The target is an alpha/beta hydrolase from Planotetraspora.

Target sequence: MENVIVVPGLGGSGHDHWQSYWLRDRRGAVRVEQRDWERPDRDEWVAELHDTVQRATGPVVLVAHSLGCHTVAHWAHRHDAQVRAALLVAPPDIDYSASHGAPIAGFGPPAANPLPFPTVLGPV

Starting minibinder sequence: LIITIDFDGDRAYVSMRPLDPDVPVDATPEEVLDEDGDLFPYAPPLSVGVDPDDPDDILEATIAGEDPDDFTEGVLEFILEYLDRLDEVAAR

The predicted pose of the binder on its target:
Amino acid sequence: MENVIVVPGLGGSGHDHWQSYWLRDRRGAVRVEQRDWERPDRDEWVAELHDTVQRATGPVVLVAHSLGCHTVAHWAHRHDAQVRAALLVAPPDIDYSASHGAPIAGFGPPAANPLPFPTVLGPV
Amino acid sequence: LIITIDFDGDRAYVSMRPLDPDVPVDATPEEVLDEDGDLFPYAPPLSVGVDPDDPDDILEATIAGEDPDDFTEGVLEFILEYLDRLDEVAAR
């Protein structure tokens, strides 16, 4: 049985967000918890994701939304990504969003050369 | 298995690629859209084909009249069913 881990984006998963409804409906699904959903720090967000994955007691499926997709990408760059699958939903254009005031500039693609973990390539 | 969904208006762009580039995705195209481009009742609209020379397949699905959250849930259910089928095949 796969362990579903939900990885929210900027502002977290609000009460009416699909990730929040889904967490209530799926027994055993867990959400990555961040200290401050409104002030993301890439290294901190990656560390919390890693800790959450490390606590899972079996195969992991990641479900990420928005900035959470980039958190997963940076995590996979730094760590041995021991997951069965990942679903990446609506990854933002980091440069565009940061240029318009969103506090996410540190979440751009890891390093100049993309890694084995697929770069999130939403329509731009 | 990594699936990416990106929404743009009434369309969804879905890509599928292997999590480990050395391990091909073992799924078939008949688990994708019907001939009208709508989500199959028990399978999401995915292009599935893992070729080492073409690791990304992008499929465009129309979601007009469908809640994007329901579409996303359908894709997750496909992933979970796919993993169950992989385990079932490996046990034979």

All structures and binding outcomes here come from computational predictions of the interface, not from measurements.

Trial 1. What does S15E do in the binder's second strand?

Prediction: Computed affinity is essentially unchanged. Ser15 has no consistent contact with the target, and the longer glutamate only grazes target Phe117. Binder Thr72 also picks up a contact with target Val89, to no evident benefit. The starting sequence remains the best design so far.

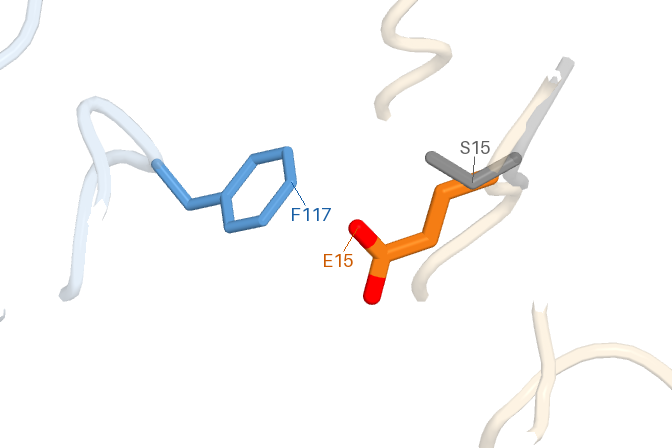
S15E beside target Phe117, with the old side chain in gray, the new one in orange and the target in blue. The close-ups each come from a single predicted structure, whose polar contacts are dashed; the text goes by what most predictions agree on, which may be fewer bonds.

Trial 2. How does L76F, in the binder's first helix, compare?

Prediction: The calculation rates it about level with the start. Leu76 rests against target Trp22 and Val63, and phenylalanine keeps both while reaching Val4, Arg26 and Leu87. An aromatic ring seems a natural match for this largely hydrophobic patch, but the wider contact brings no clear advantage, and the substitution is not kept.

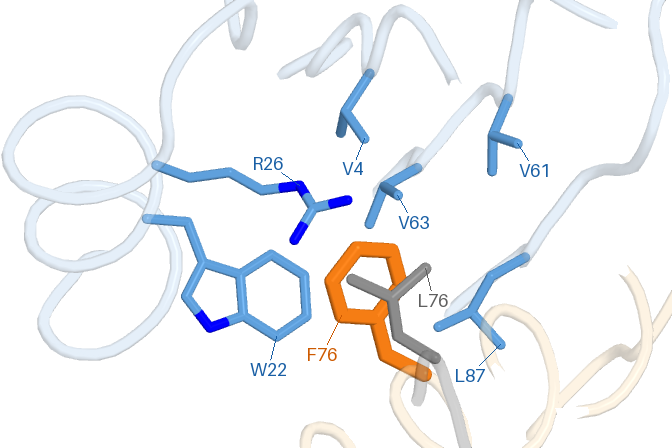
L76F among target Val4, Trp22, Arg26, Val61, Val63 and Leu87.

Trial 3. What happens when L33E puts a charge in a binder loop?

Prediction: The substitution is computed to be favorable. Neither leucine nor glutamate makes steady contact with the target here, and binder Leu19 loses its packing against target Val83, so the contacts do not explain the gain. L33E is carried forward in the best design so far.

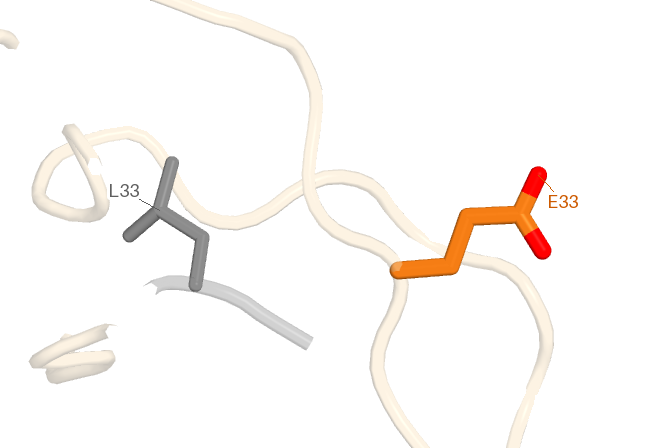
L33E, with the old binder laid onto the new pose and no target residue near enough to draw.

Trial 4. With Glu33 in place, what does L76F do?

Prediction: This brings a large predicted loss. Leu76 lies against target Trp22, Arg26 and Val63, whereas the phenylalanine variant cannot be placed reliably on the target, leaving no new contacts to interpret. The same substitution was neutral in the starting design, so its computed effect depends on the surrounding sequence. Leu76 stays.

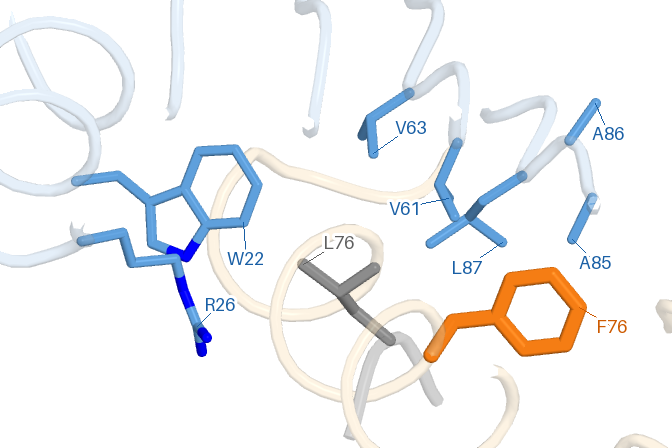
L76F laid onto the earlier design's pose, near target Trp22, Arg26, Val63 and Leu87.

Trial 5. What comes of A64V/T72I/L76F, which changes a loop and the first helix?

Prediction: Predicted affinity rises, and this becomes the best design so far. Loop position 64 has no steady target contact before or after. In the helix, Thr72 only brushes target Leu87 and Val89, while Ile72 settles against Trp18, Trp22 and Val89. Phe76 keeps the leucine's partners and adds target Val4 and Leu87, although binder Phe7 loses contact with target Val89.

Positions 72 and 76 sit about a helical turn apart, so the new side chains plausibly form a continuous nonpolar ridge against the target. This trial alone cannot divide the credit, and all three substitutions are carried forward.

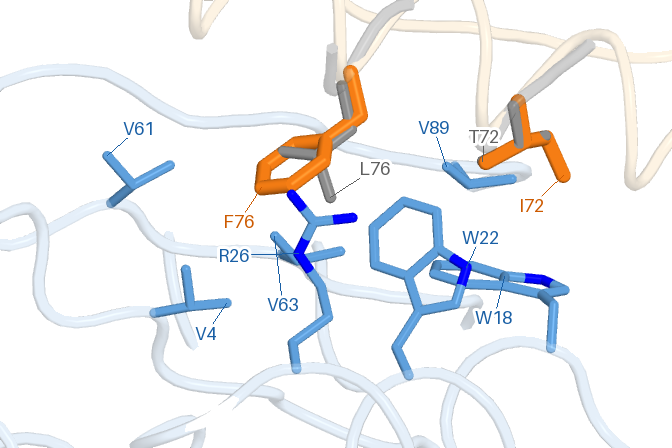
T72I and L76F with target Val4, Trp18, Trp22, Arg26, Val63 and Val89.

Trial 6. How does the helix respond to D69Q/F76I/L86V?

Prediction: The variant is strongly disfavored by the calculation. Gln69 meets target Trp18 just as aspartate does. Ile76 holds on to target Trp22, Val63 and Leu87 but no longer reaches Val4 or Arg26, and Val86 gives up a faint contact with target Arg84. The binder also shifts, costing its first strand some packing and the backbone hydrogen bond from Leu1 to target Arg84. Losing the ring may contribute, though its effect is not isolated. None of these changes is kept.

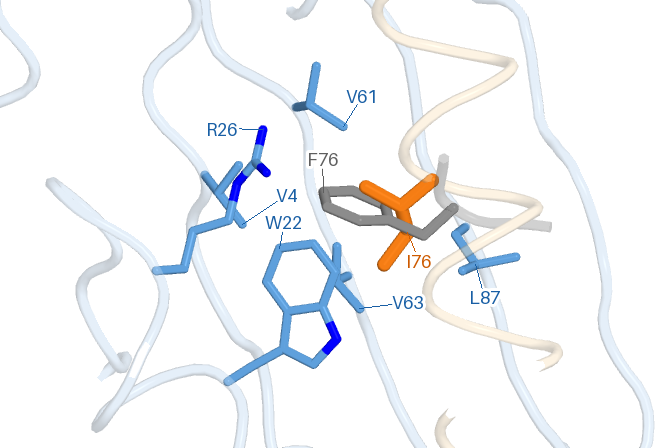
F76I among target Val4, Trp22, Arg26, Val61, Val63 and Leu87.

Trial 7. What about E73H/F76I/L86F along the same helix?

Prediction: Predicted affinity falls sharply. His73 only skims target Trp22, against which Glu73 packs. Ile76 touches target Trp18, Trp22 and Leu87 but leaves Val4, Arg26 and Val63, and binder Ile72 and Ile2 lose target Trp22 and Ala86, respectively. Phe86 makes fuller contact with target Arg84, apparently too little to offset the thinner packing elsewhere. The set is discarded.

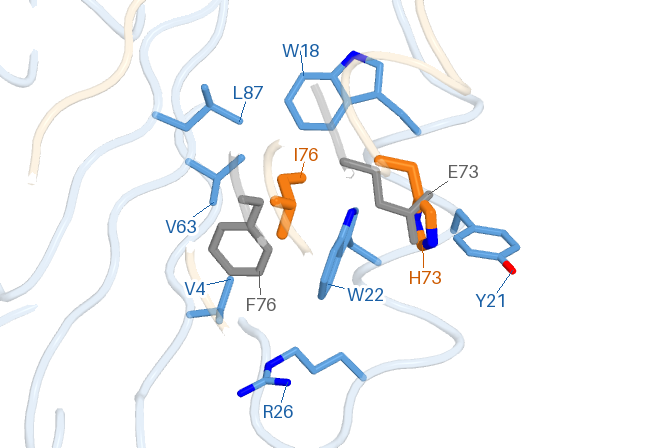
F76I and E73H near target Trp18, Tyr21, Trp22, Arg26 and Leu87.

Trial 8. Where does I2V/F76L/L86I leave the design?

Prediction: It underperforms in silico and is not kept. Leu76 retains only target Trp22 and Val63 from the ring's broader footprint, while Ile86, like leucine, just grazes target Arg84. In the first strand, Val2 keeps target Ala86 and Leu88 and adds Pro116 and Phe117. Binder Leu1 loses its backbone hydrogen bond to target Arg84, and binder Leu19 moves from that arginine to Pro116. Reduced coverage at position 76 is again a possible cause among several.

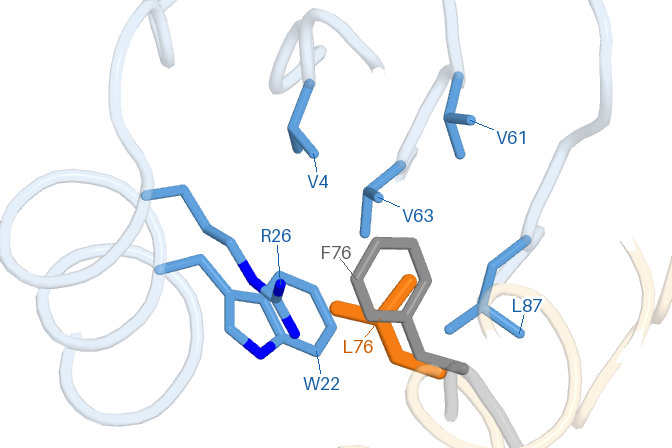
F76L with target Val4, Trp22, Arg26, Val61, Val63 and Leu87.

Trial 9. What is the effect of I79Y, a helical turn beyond Phe76?

Prediction: The substitution is computed to be highly unfavorable. Ile79 sits against target Leu87, but the tyrosine variant adopts a different pose, with Tyr79 on target Pro118 and Val120. A bulky ring with a polar tip may not fit the space that isoleucine fills, and Ile79 is retained.

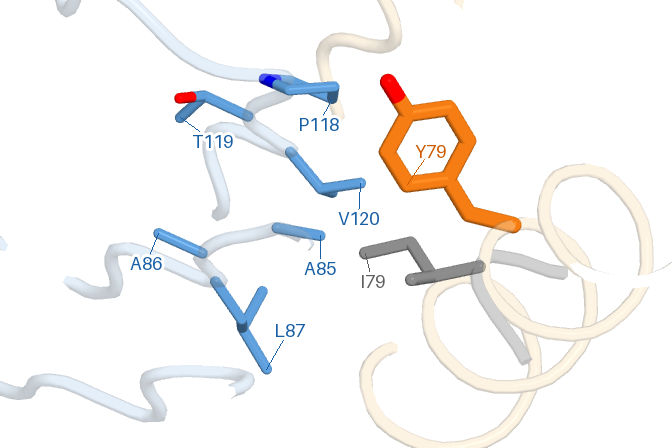
I79Y with target Leu87, Pro118, Thr119 and Val120.

Trial 10. How does I5L/D6L/D87W, spanning the first strand and the helix, fare?

Prediction: It falls far behind in silico, and no dependable bound arrangement emerges. In the best design so far, Ile5 packs against target Leu87 and forms backbone hydrogen bonds with Leu88 and Ala90. Asp6 has no steady partner, and Asp87 forms a salt bridge with target Arg84, though it is also near the like-charged Glu2. Losing that bridge or the strand-favoring isoleucine could matter, but the causes cannot be separated. All three substitutions are dropped.

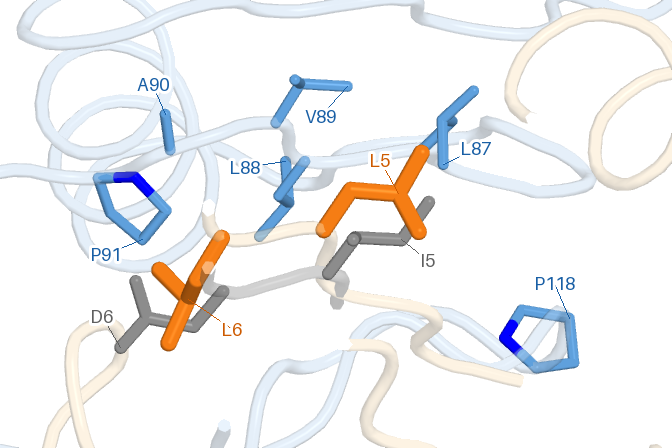
I5L and D6L beside target Leu87, Leu88, Val89, Ala90 and Pro91.

Trial 11. What does V75F do right next to Phe76?

Prediction: The result is a steep predicted loss. Phenylalanine, like valine, makes only glancing contact with target Leu87. Meanwhile binder Glu73 loses target Trp22, and target Arg26 loses both its packing with Phe76 and its salt bridge with binder Glu77. The extra bulk seems to disturb its neighbors without adding useful contact, so Val75 stays.

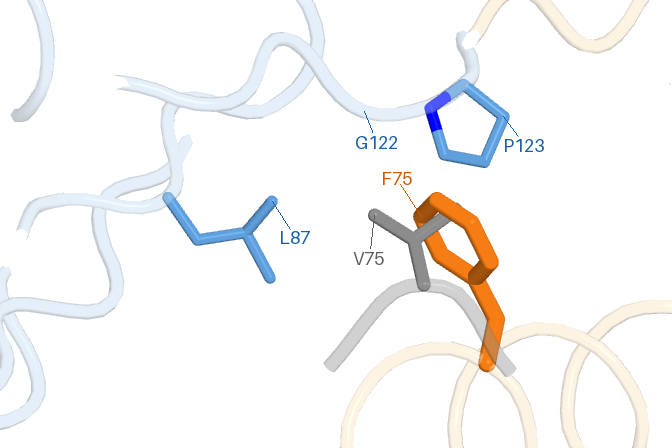
V75F near target Leu87, Gly122 and Pro123.

Trial 12. What happens when I72T restores the starting threonine?

Prediction: The calculation heavily disfavors the reversal. Ile72 spans target Trp18, Trp22 and Val89, whereas threonine keeps only Trp18. A smaller side chain bearing a hydroxyl probably covers this nonpolar surface less well. As a lone substitution, it shows that Ile72 matters to predicted binding in the design that carries Phe76, and the isoleucine remains.

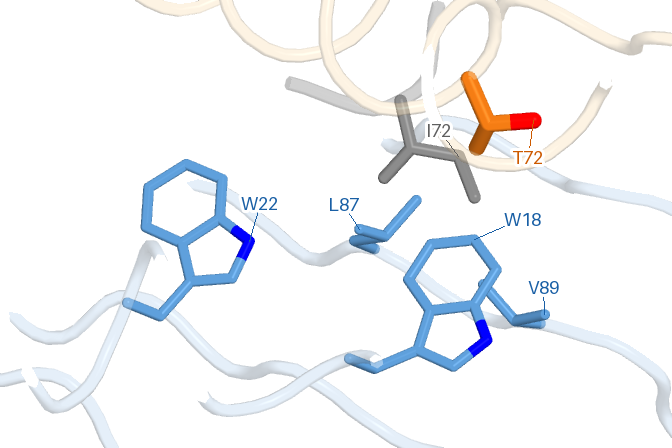
I72T among target Trp18, Trp22, Leu87 and Val89.

Trial 13. How does I2L/I3T/D87W compare with the best design so far?

Prediction: Modelled affinity drops a long way, and the variant has no trustworthy pose. Before the change, Ile2 lies on target Ala86 and Leu88, while Ile3 bonds to their backbones and packs against Leu87. The substitutions alter both strand residues and remove the charge that lets Asp87 pair with target Arg84. Any of them could contribute, and none is adopted.

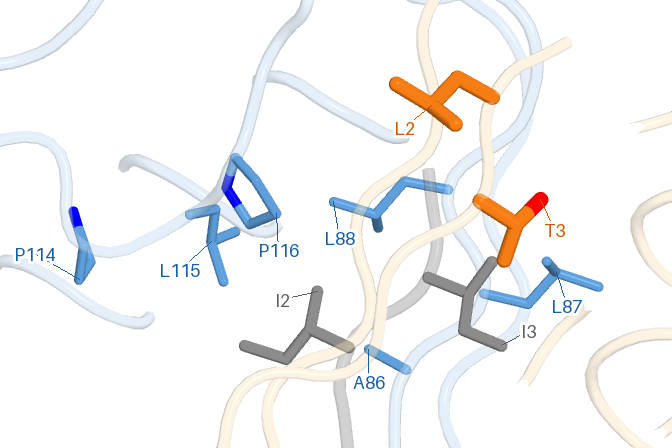
I2L and I3T laid onto the earlier design's pose, beside target Ala86, Leu87, Leu88 and Pro116.

Trial 14. What does L80K do in the binder's helix?

Prediction: It is computed to be very unfavorable. Leu80 lightly touches target Arg26, and lysine puts a positive charge close to that positive arginine. The binder shifts, and although its Glu73 gains a hydrogen bond to target Trp22, charge repulsion is a likely reason for the loss. Leu80 is kept.

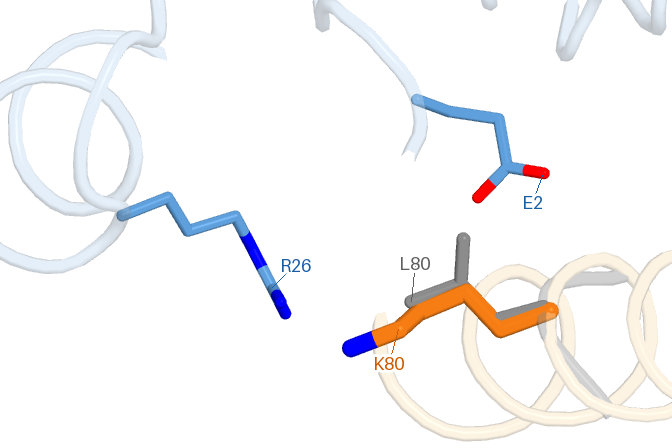
L80K with target Glu2 and Arg26.

Trial 15. What follows when F76A/L80Y/L83M redistributes bulk along the helix?

Prediction: The variant underperforms by a wide margin in silico. Ala76 touches only target Trp22. Tyr80 reaches target Val4, and Met83 trades target Ala85 for Val61 while keeping Glu2 and Arg84. As the pose shifts, binder Leu86 gains target Arg84, but binder Ile2, Asp69 and Ile72 lose Ala86, Trp18 and Trp22, respectively. Bulk farther along the helix apparently cannot stand in for the ring at 76, and the set is dropped.

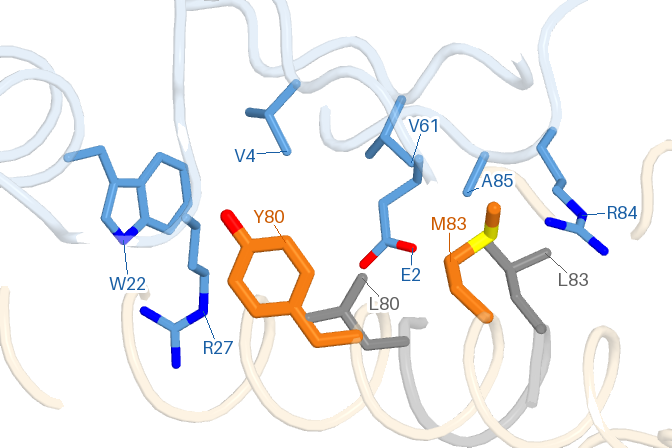
L83M and L80Y near target Glu2, Val4, Val61, Arg84 and Ala85.

Trial 16. What does I3T do by itself?

Prediction: It produces a large predicted loss. Ile3 pairs with the backbone of target Ala86 and Leu88 and packs against Leu87, whereas Thr3, in a shifted pose, merely brushes Thr119, Val120 and Leu121. Binder Leu1 also loses its backbone hydrogen bonds, and new helix contacts with target Val61 and Val120 do not compensate. Threonine suits strands in general, so isoleucine's nonpolar bulk is probably what holds this pairing in place. Ile3 stays.

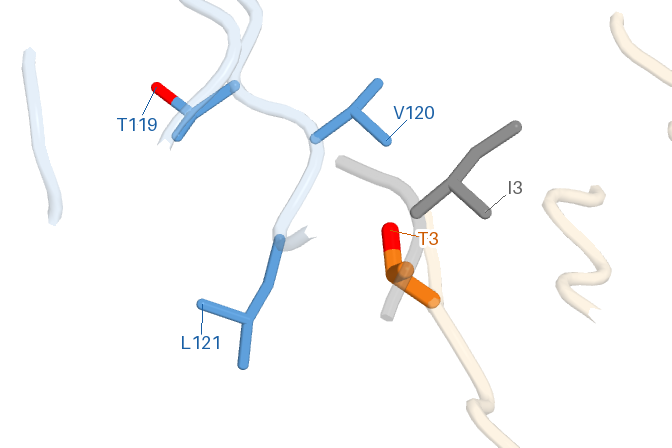
I3T near target Thr119, Val120 and Leu121, with the old binder laid onto the new pose.

Trial 17. And how does I2V fare alone?

Prediction: Expected affinity falls steeply, so Ile2 is retained. The binder takes a different pose, exchanging Ile2's packing on target Ala86 and Leu88 for a slight touch between Val2 and target Thr119. Valine preserved the original contacts in trial 8, so it can fit here, and the contacts do not explain why so small a change has such a large effect this time.

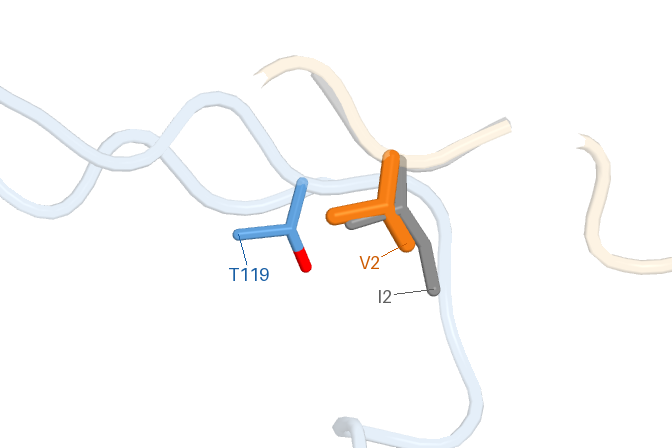
I2V beside target Thr119, with the old binder laid onto the new pose.

Trial 18. What is the effect of R17A in the second strand?

Prediction: The substitution is computed to be roughly neutral. Arg17 donates a hydrogen bond to the backbone of target Pro114, while alanine instead rests against target Pro116. Either the bond contributes little or the new packing offsets its loss. With no clear gain, Arg17 remains.

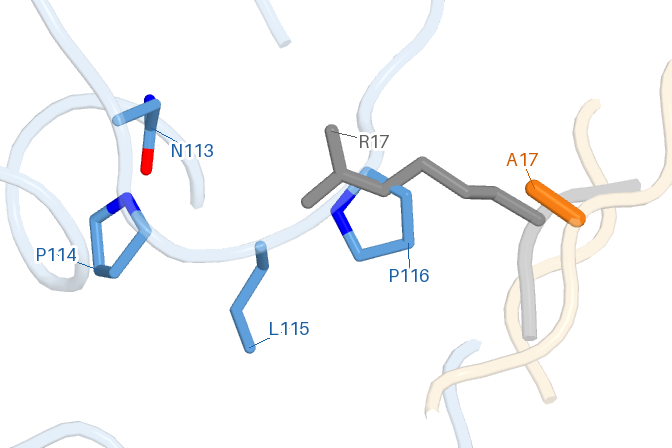
R17A with target Asn113, Pro114, Leu115 and Pro116.

The best design overall comes from trial 5. It carries L33E/A64V/T72I/L76F, far outperforms the start in silico, and has a confidently predicted interface.

Final sequence: LIITIDFDGDRAYVSMRPLDPDVPVDATPEEVEDEDGDLFPYAPPLSVGVDPDDPDDILEATIVGEDPDDFIEGVFEFILEYLDRLDEVAAR

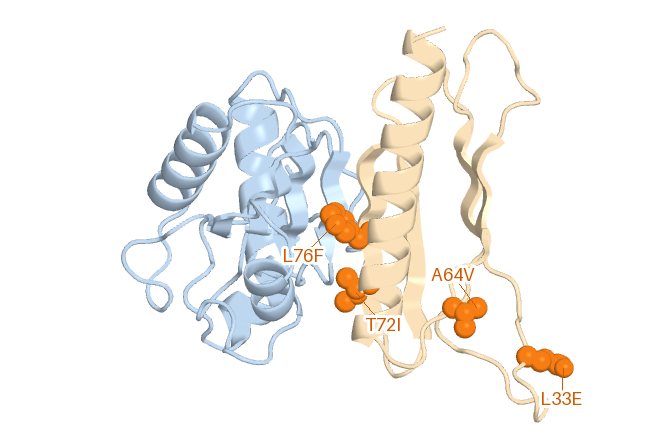
The final complex, with the target in pale blue, the binder in pale orange and the side chains that differ from the start as orange spheres.

For this target, the predictions favor a binder that combines a paired strand with a hydrophobic helix face. Binder Leu1, Ile3 and Ile5 make backbone hydrogen bonds along the target from Arg84 to Ala90. Side chains appear to secure that pairing: isoleucine is preferred at positions 2 and 3, where lone changes to valine and threonine, respectively, displace the binder.

On the helix, the calculations favor nonpolar Ile72 against target Trp18, Trp22 and Val89, together with aromatic Phe76 across target Val4, Trp22, Arg26, Val63 and Leu87. Phenylalanine brings no predicted gain in designs with Thr72, so the two are best treated as a pair. Aliphatic Ile79 and Leu83 continue the face, and acidic Glu77 and Asp87 meet target Arg26 and Arg84, although neither acid is tested alone. Glu33 is also favored, for reasons the contacts do not reveal.

The predictions argue against phenylalanine at binder position 75, tyrosine at 79, and a positive charge at 80 beside target Arg26. Every combination that shrinks Phe76 is disfavored too. Extra contacts alone are a poor guide to predicted affinity, especially when they come at the expense of the strand pairing or the packing around the target's tryptophans.